Client: The target is adenylyl-sulfate kinase from Bacteroidota: MALIIQMTGLSGSGKTTLSKMLKTTLGEDSYRVALVDGDTYRATLCKDLGFSKADRIENIRRLGVVAVELSKEHDIVIIAAINPYEEGRNILLKYNSQLIYIKCDLQTLIERDPKGLYKRALLPEGQSGRIDQFTGISDVFEIPQEPAITIDTANTSVEECIAQLKVFILKYMNCKNNEFFATN

The starting minibinder is: ELQLEFETDFGSANAFLDEEDRDNVIIGWIDVKFPGIEEPEGIVVSVQLDPDKEYTEEELKELVKEKLEKKVKEKQ

Predicted starting complex, target first:
């Protein structure tokens, strides 16, 4: 019965900020929301994984397993990860997740660079401090073909992004409730 | 965040609790090599904690260990 949401998007696009604010806002409406943040799990349950395509897909598979486990105790589970490959997104879609694309153009991300990671990813090869295998710079990000909704964080305030996301989520939750009551 | 490592009957396990998470759920993970399977399989569990109770690290490890071991046995 839980809604599983997968948020995909480049580093710095706003996935973590939006997911945390959604948890707070939906929690005020008495929804139990769990977050499965890819950066958190890279430091813990996925610390053995690198940045090859196979490892990035295995990372997503593990996040999906965690999300399904959390769905037993929550109304909504939000997976926030770069998730750059359709193959990884398809793993999560098998759990009936809804795919949200958190879009921000690369130029805006480089200019904002909130974590200083893009600056390091753009350093010359071999230079101390360079980040290799950085999605969107030296590694591929496959643009989602059929997301349920796209949120453009380059051109939309955080408050407007949350409003759009909340409308989308609550519409889905109402639709699930109607299916549940179809026989009554 | 709180990270724990501990031993089980099936090998070393890890647990994670985001202390900023108001839901008070701890996640446990263990990689287990099953007979006839070349690569280890990751087994995941969650434990809902009582928000009004303070737990020691040993209590958390035992809660997660018990649930992990039960789930590994069910998959054998």

All structures and binding effects here are computed predictions, not measurements.

The first mutant of the binder is Asp23→Gln. This loop aspartate forms a salt bridge with target Lys23 and a hydrogen bond to target His74. Is the mutation expected to be affinity-enhancing or affinity-reducing?

Consultant: Expected to be neither. Glutamine only grazes target Lys23, Ala34 and Leu35, and binder Asp21 also loses its salt bridge to Lys23, so these links seem dispensable. The starting design remains the template, the best so far on which each mutant is built.

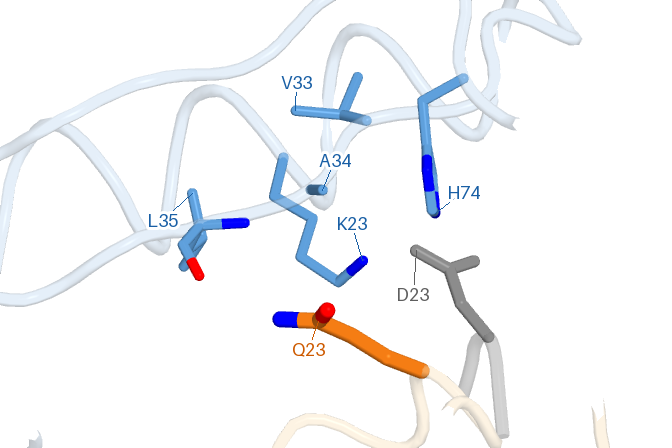
Asp23→Gln near target Lys23, Ala34, Leu35 and His74, with the old side chain gray, the new one orange and target residues blue. These views use one predicted model apiece and draw its polar contacts as dashes; the text counts only contacts that most of the models share.

Client: Binder Val45, on strand 4, makes only slight contact with target Glu69. Up, down or flat: how does Val45→Asn affect predicted binding?

Consultant: Down. The mutant has no reliably modelled binding position, so there are no new contacts to read. Asparagine suits strands less well than valine and may unsettle this one.

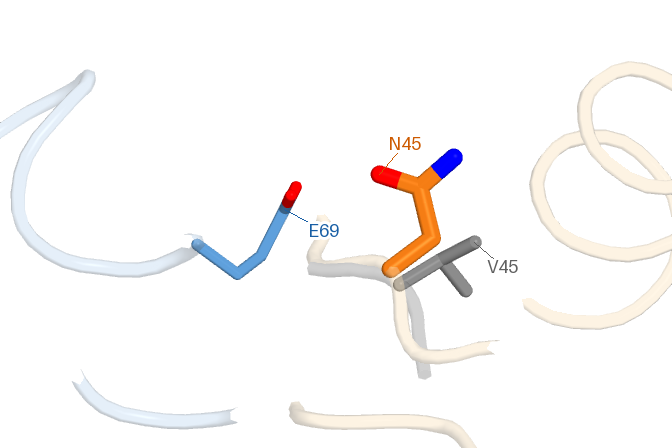
Val45→Asn beside target Glu69.

Client: Binder Ile27, on strand 3, rests against target Leu70. Sort Ile27→Phe into one of three bins: stronger binder, weaker binder or no change.

Consultant: Weaker binder, as predicted from a complex whose arrangement is uncertain. A rigid aromatic ring may not fit the space that isoleucine occupies.

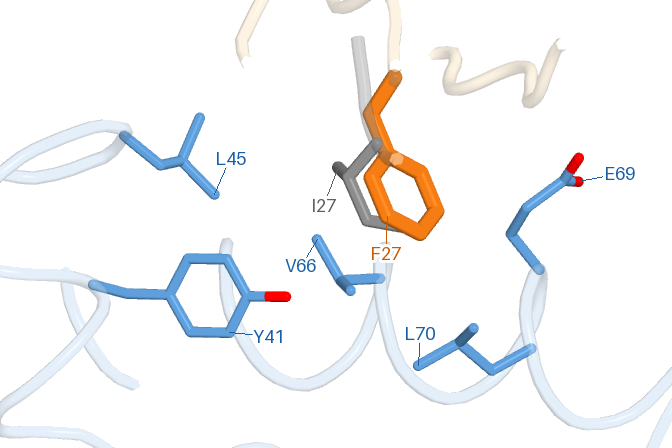
Ile27→Phe among target Tyr41, Leu45, Val66, Glu69 and Leu70.

Client: Binder Gly42, on strand 4, has no consistent contact with the target. Is Gly42→Leu expected to enhance or reduce affinity?

Consultant: Expected to enhance it greatly. Leucine nestles against target Leu45, Arg62 and Val65, although binder Asp23 loses its hydrogen bond to target His74. The new side chain probably fills a gap that glycine leaves open, burying two nonpolar residues and the hydrocarbon stem of the arginine. This mutant becomes the template.

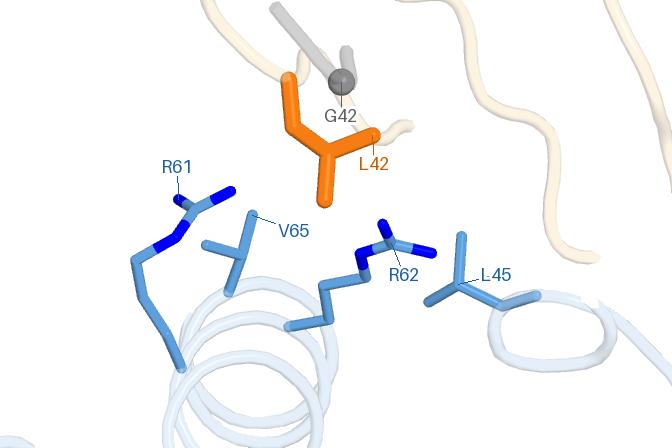
Gly42→Leu with target Leu45, Arg61, Arg62 and Val65.

Client: Binder Val25, on strand 3, just reaches target Leu70. Does Val25→Ile send predicted binding up, down or leave it flat?

Consultant: Up. Isoleucine brushes both Leu70 and His74 of the target. Its extra carbon may cover a little more surface while keeping the branched shape that strands favor, though such light contacts explain the gain only partly. Ile25 joins the template.

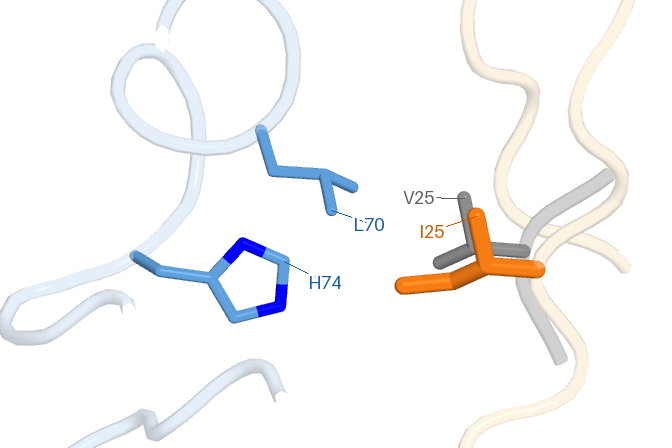
Val25→Ile near target Leu70 and His74.

Client: Binder Ile37 lies in a loop, without lasting target contact. Is Ile37→Lys predicted to be a stronger binder, a weaker binder or no change?

Consultant: No change. Lysine finds no partner on the target either, which is probably why the charge is tolerated. The template keeps isoleucine.

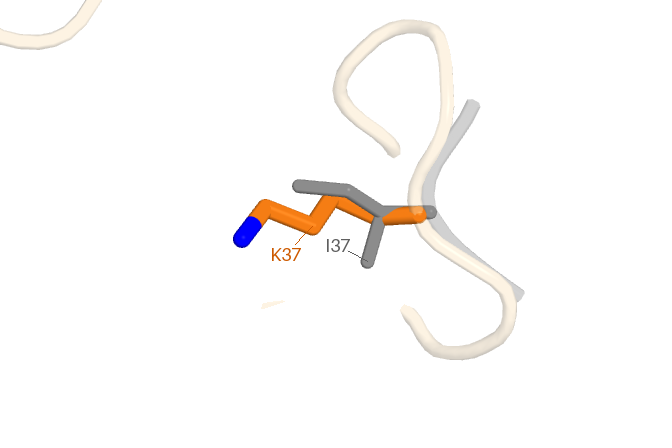
Ile37→Lys, with no target residue close enough to be drawn.

Client: Back at binder Ile27, which leans on target Leu70, is Ile27→Arg expected to be enhancing or reducing?

Consultant: Expected to be strongly reducing. Arginine still meets target Leu70 and adds hydrogen bonds to target Tyr41 and the Leu35 backbone. However, binder Phe16 loses its packing with target Thr44, and binder Ser46 loses its packing and a hydrogen bond with target Glu69. Accommodating a long, charged side chain seems to cost more than its new bonds return.

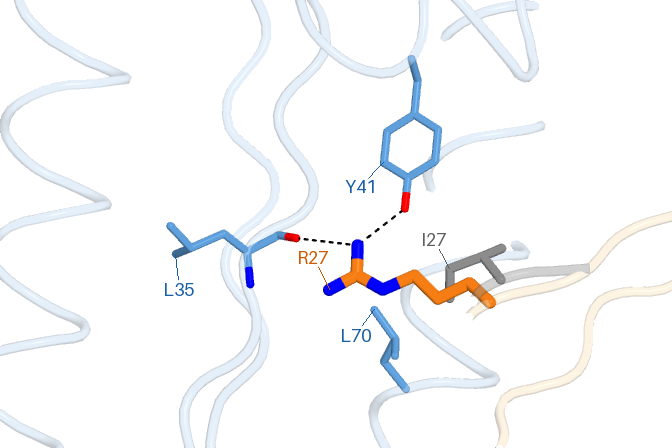
Ile27→Arg with target Leu35, Tyr41 and Leu70.

Client: Binder Gly11 is a loop residue with no regular target partner. Up, down or flat for Gly11→Ala?

Consultant: Flat, in the prediction. Alanine does not engage the target either, and the loop apparently has room for a methyl group. The template is unchanged.

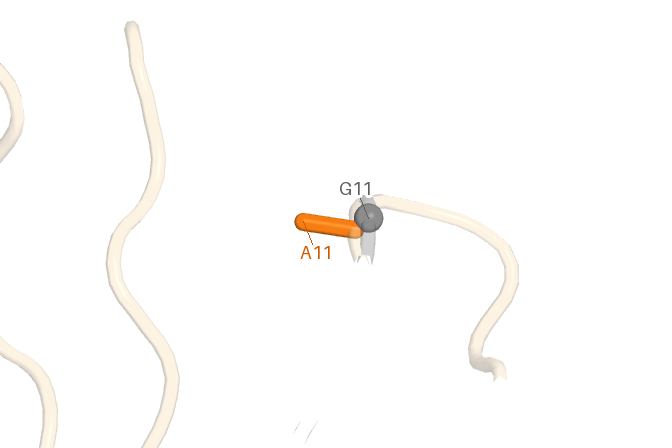
Gly11→Ala, with no target residue near enough to show.

Client: Binder Leu42 sits against target Leu45, Arg62 and Val65. Which bin takes Leu42→Trp: stronger, weaker or no change?

Consultant: A much weaker predicted binder. Tryptophan touches the same residues, and binder Phe16 and Ile25 gain packing with target Tyr41 and Leu70, respectively, but binder Val44 loses target Val66. The large ring probably overfills the space and shifts the neighboring contacts.

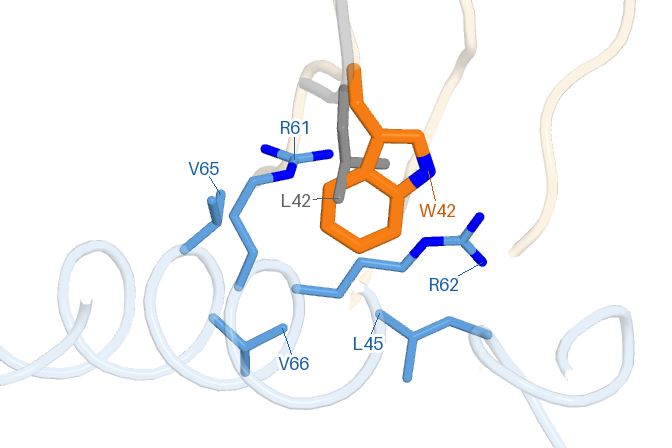
Leu42→Trp among target Leu45, Arg62, Val65 and Val66.

Client: Binder Val44, on strand 4, presses against target Val65, Val66 and Glu69. Is Val44→Phe expected to enhance or reduce affinity?

Consultant: Expected to reduce it sharply. The ring lies against target Leu45, Val65 and Val66, while binder Leu42 loses its hold on Leu45 and Val65. Gains elsewhere, including a hydrogen bond from binder Asp23 to target His74, do not compensate. Phenylalanine appears to crowd its own neighbor off the target.

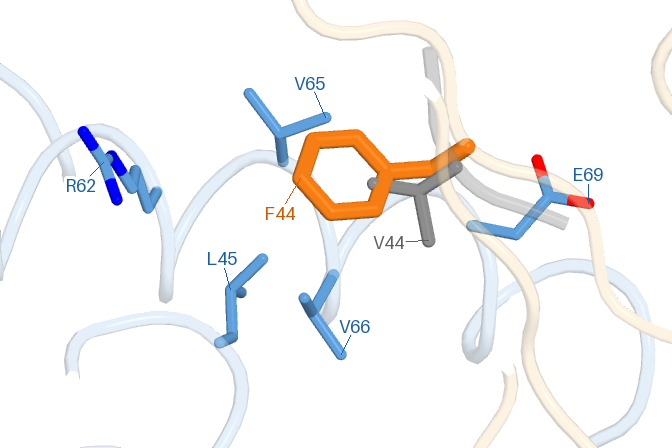
Val44→Phe with target Leu45, Val65, Val66 and Glu69.

Client: Val44→Asn replaces that same valine, against target Val65, Val66 and Glu69, with a polar residue of similar size. Is predicted binding up, down or flat?

Consultant: Far down, and no dependable bound arrangement emerges. A likely reason is that the amide would give up water to face the target's valines, whose side chains offer no hydrogen bonds in return.

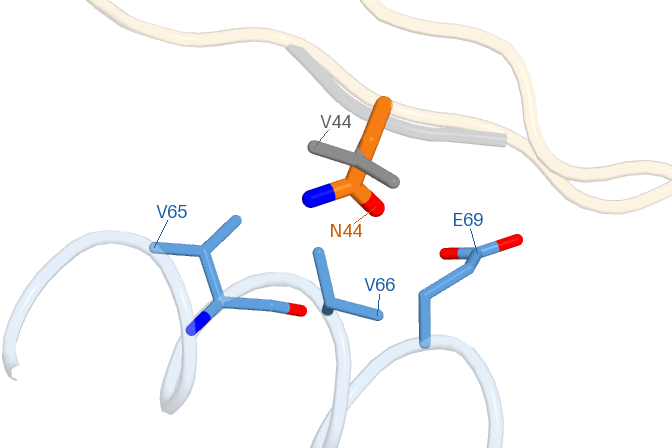
Val44→Asn near target Val65, Val66 and Glu69.

Client: Binder Val44 touches the acidic target Glu69 as well as those valines. Is Val44→Arg stronger, weaker or unchanged?

Consultant: Predicted to be far weaker. The binder cannot be placed with confidence, so no salt bridge can be assumed. Taken with phenylalanine and asparagine, this suggests that the position needs a side chain both small and nonpolar.

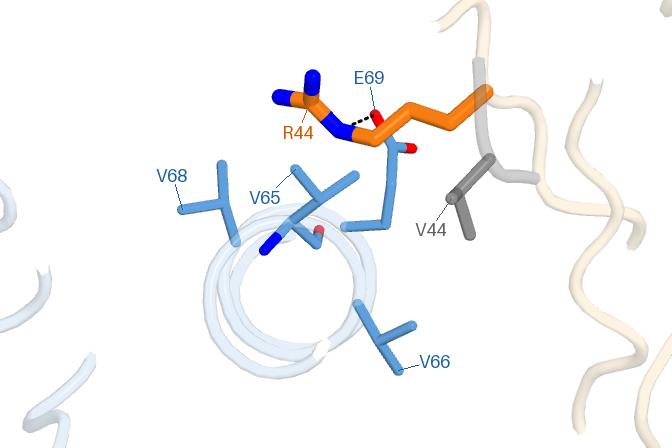
Val44→Arg near target Val65, Val66, Val68 and Glu69.

Client: The next mutant pairs Ile27→Leu with Ser46→Tyr. Binder Ile27 contacts target Leu70, while Ser46, on strand 4, lies against target Glu69 and makes backbone and side-chain hydrogen bonds with it. Is the pair expected to be enhancing or reducing?

Consultant: Expected to be heavily reducing. Leucine contacts target Tyr41 and Val66 instead. Tyrosine lies across target Glu69, Leu70 and Glu73 without the serine's hydrogen bonds. Losing those bonds is a plausible cause, but neither mutation is isolated here.

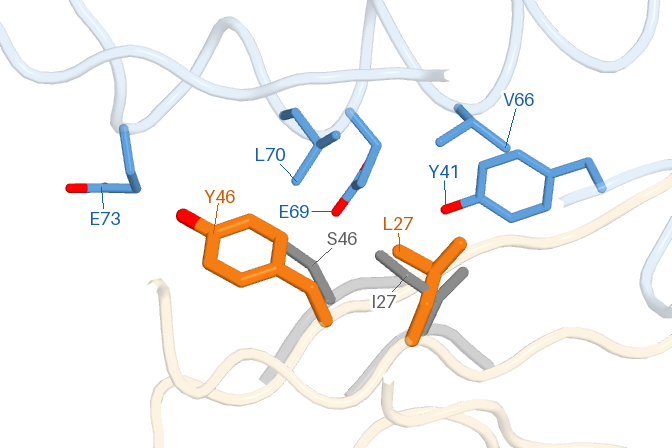
Ile27→Leu and Ser46→Tyr with target Tyr41, Val66, Glu69, Leu70 and Glu73.

Client: In the template, binder Asp23 retains its salt bridge to target Lys23. Up, down or flat for Asp23→Trp?

Consultant: Predicted binding goes down. Tryptophan rests on that lysine without pairing with its charge, and binder Ser46 loses its packing with target Glu69. Since glutamine gives up the salt bridge harmlessly in the starting design, the ring's bulk is the likelier problem.

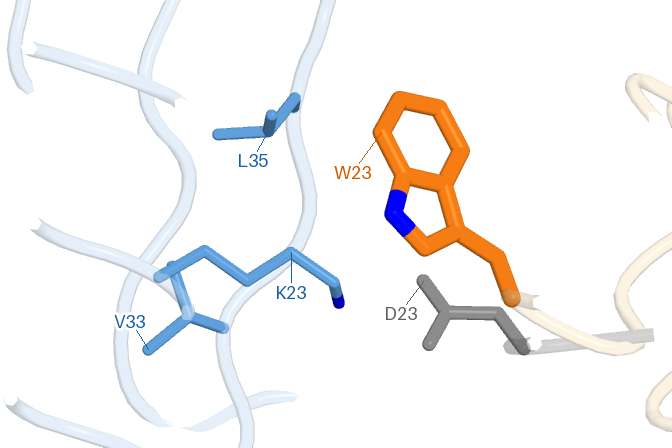
Asp23→Trp beside target Lys23, Val33 and Leu35.

Client: In the binder's loops, Glu1 skims target Thr44 and Arg22 has no persistent target contact. Sort Glu1→Met plus Arg22→Pro: stronger, weaker or no change?

Consultant: A stronger predicted binder. Methionine settles against target Thr44, while proline stays out of contact. Binder Gln3 gains a hydrogen bond to the backbone of target Ala43 and binder Phe16 gains packing with target Tyr41, though binder Ile27 loses target Leu70. Methionine may add nonpolar contact and proline may stiffen its loop, but the credit cannot be divided. Both enter the template.

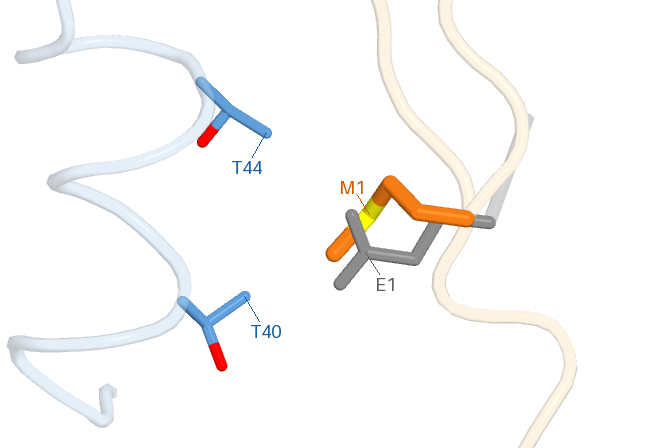
Glu1→Met near target Thr40 and Thr44.

Client: Binder Leu42 contacts target Leu45, Arg62 and Val65, and Lys67, on the binder's helix, lightly touches target Glu69. Is Leu42→Tyr with Lys67→Asn expected to enhance or reduce affinity?

Consultant: Expected to reduce it. Tyrosine keeps target Leu45 and Arg62 and hydrogen-bonds to the arginine, but loses Val65. Asparagine makes no stable contact, and binder Gln3 loses its bond to target Ala43. A poor aromatic fit would agree with the tryptophan result, although Lys67→Asn may contribute.

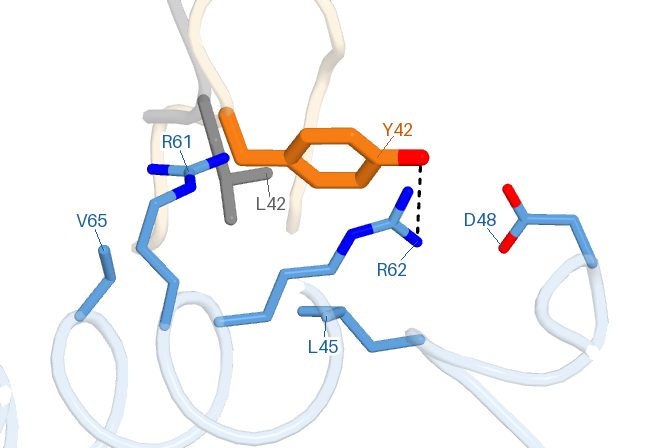
Leu42→Tyr among target Leu45, Asp48, Arg62 and Val65.

Client: Binder Val45 still only grazes target Glu69. How does Val45→Lys affect predicted binding: up, down or flat?

Consultant: Flat. Lysine lies along target Glu69 and forms a salt bridge with it, but binder Lys71 loses its own bridge to that residue, and the new charge sits near target Lys72. One bridge seems simply to replace another. Lysine may also suit the strand better than asparagine does. The template keeps valine.

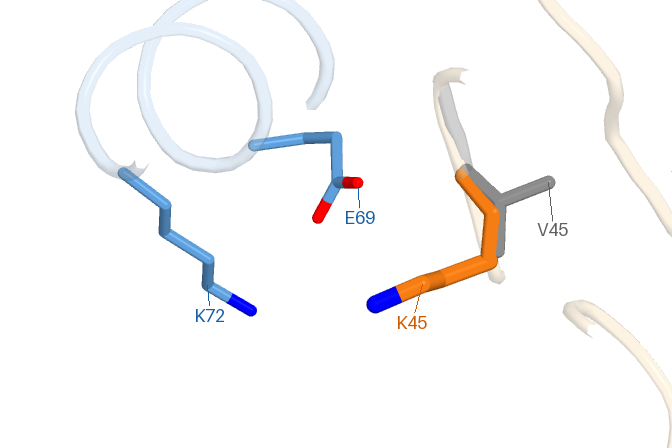
Val45→Lys with target Glu69 and Lys72.

Client: Binder Gln3, on strand 1, touches target Thr44 and hydrogen-bonds to the backbone of target Ala43. Is Gln3→Ser stronger, weaker or no change?

Consultant: No change is predicted. Serine keeps neither contact, suggesting that they contribute little. Glutamine stays in the template.

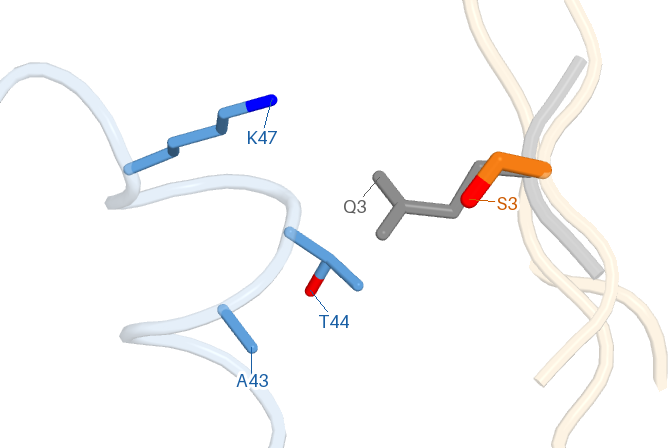
Gln3→Ser near target Ala43, Thr44 and Lys47.

Client: Which design comes out best overall?

Consultant: The one carrying Glu1→Met, Arg22→Pro, Val25→Ile and Gly42→Leu. It is predicted to bind far better than the starting design, with a confidently modelled interface. Its sequence is: MLQLEFETDFGSANAFLDEEDPDNIIIGWIDVKFPGIEEPELIVVSVQLDPDKEYTEEELKELVKEKLEKKVKEKQ

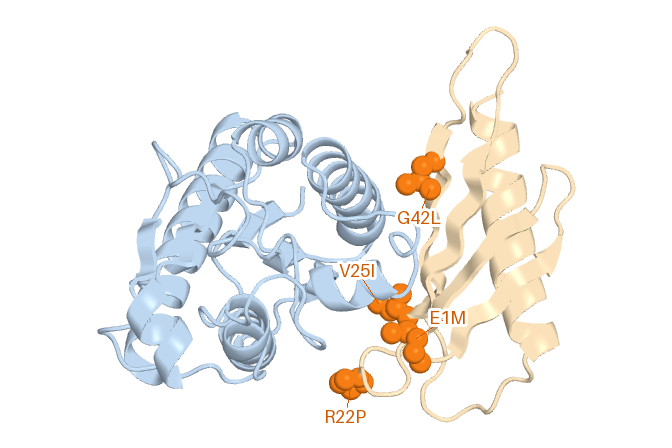
The whole final complex, with the target pale blue, the binder pale orange and side chains that differ from the start as orange spheres.

Client: What does this target want from a binder?

Consultant: The predictions favor closely sized aliphatic side chains on binder strand 4: leucine at 42 against target Leu45, Arg62 and Val65, and valine at 44 against target Val65, Val66 and Glu69. Binder Ser46 and Lys71 give that glutamate hydrogen bonds and a salt bridge. On strand 3, isoleucine is favored at both 25 and 27.

Binder Phe16 and Trp29 cover the target stretch from Thr40 to Leu45, though no mutant tests them, and binder Met1 and Pro22 are supported only as a pair. The polar contacts of binder Gln3 and Asp23 appear optional.

The predictions argue against glycine or large aromatics at binder position 42, bulky or polar residues at 27 and 44, asparagine at 45, tryptophan at 23 and, less certainly, tyrosine at 46. They favor filling empty nonpolar space with a side chain just large enough to do so without displacing its neighbors.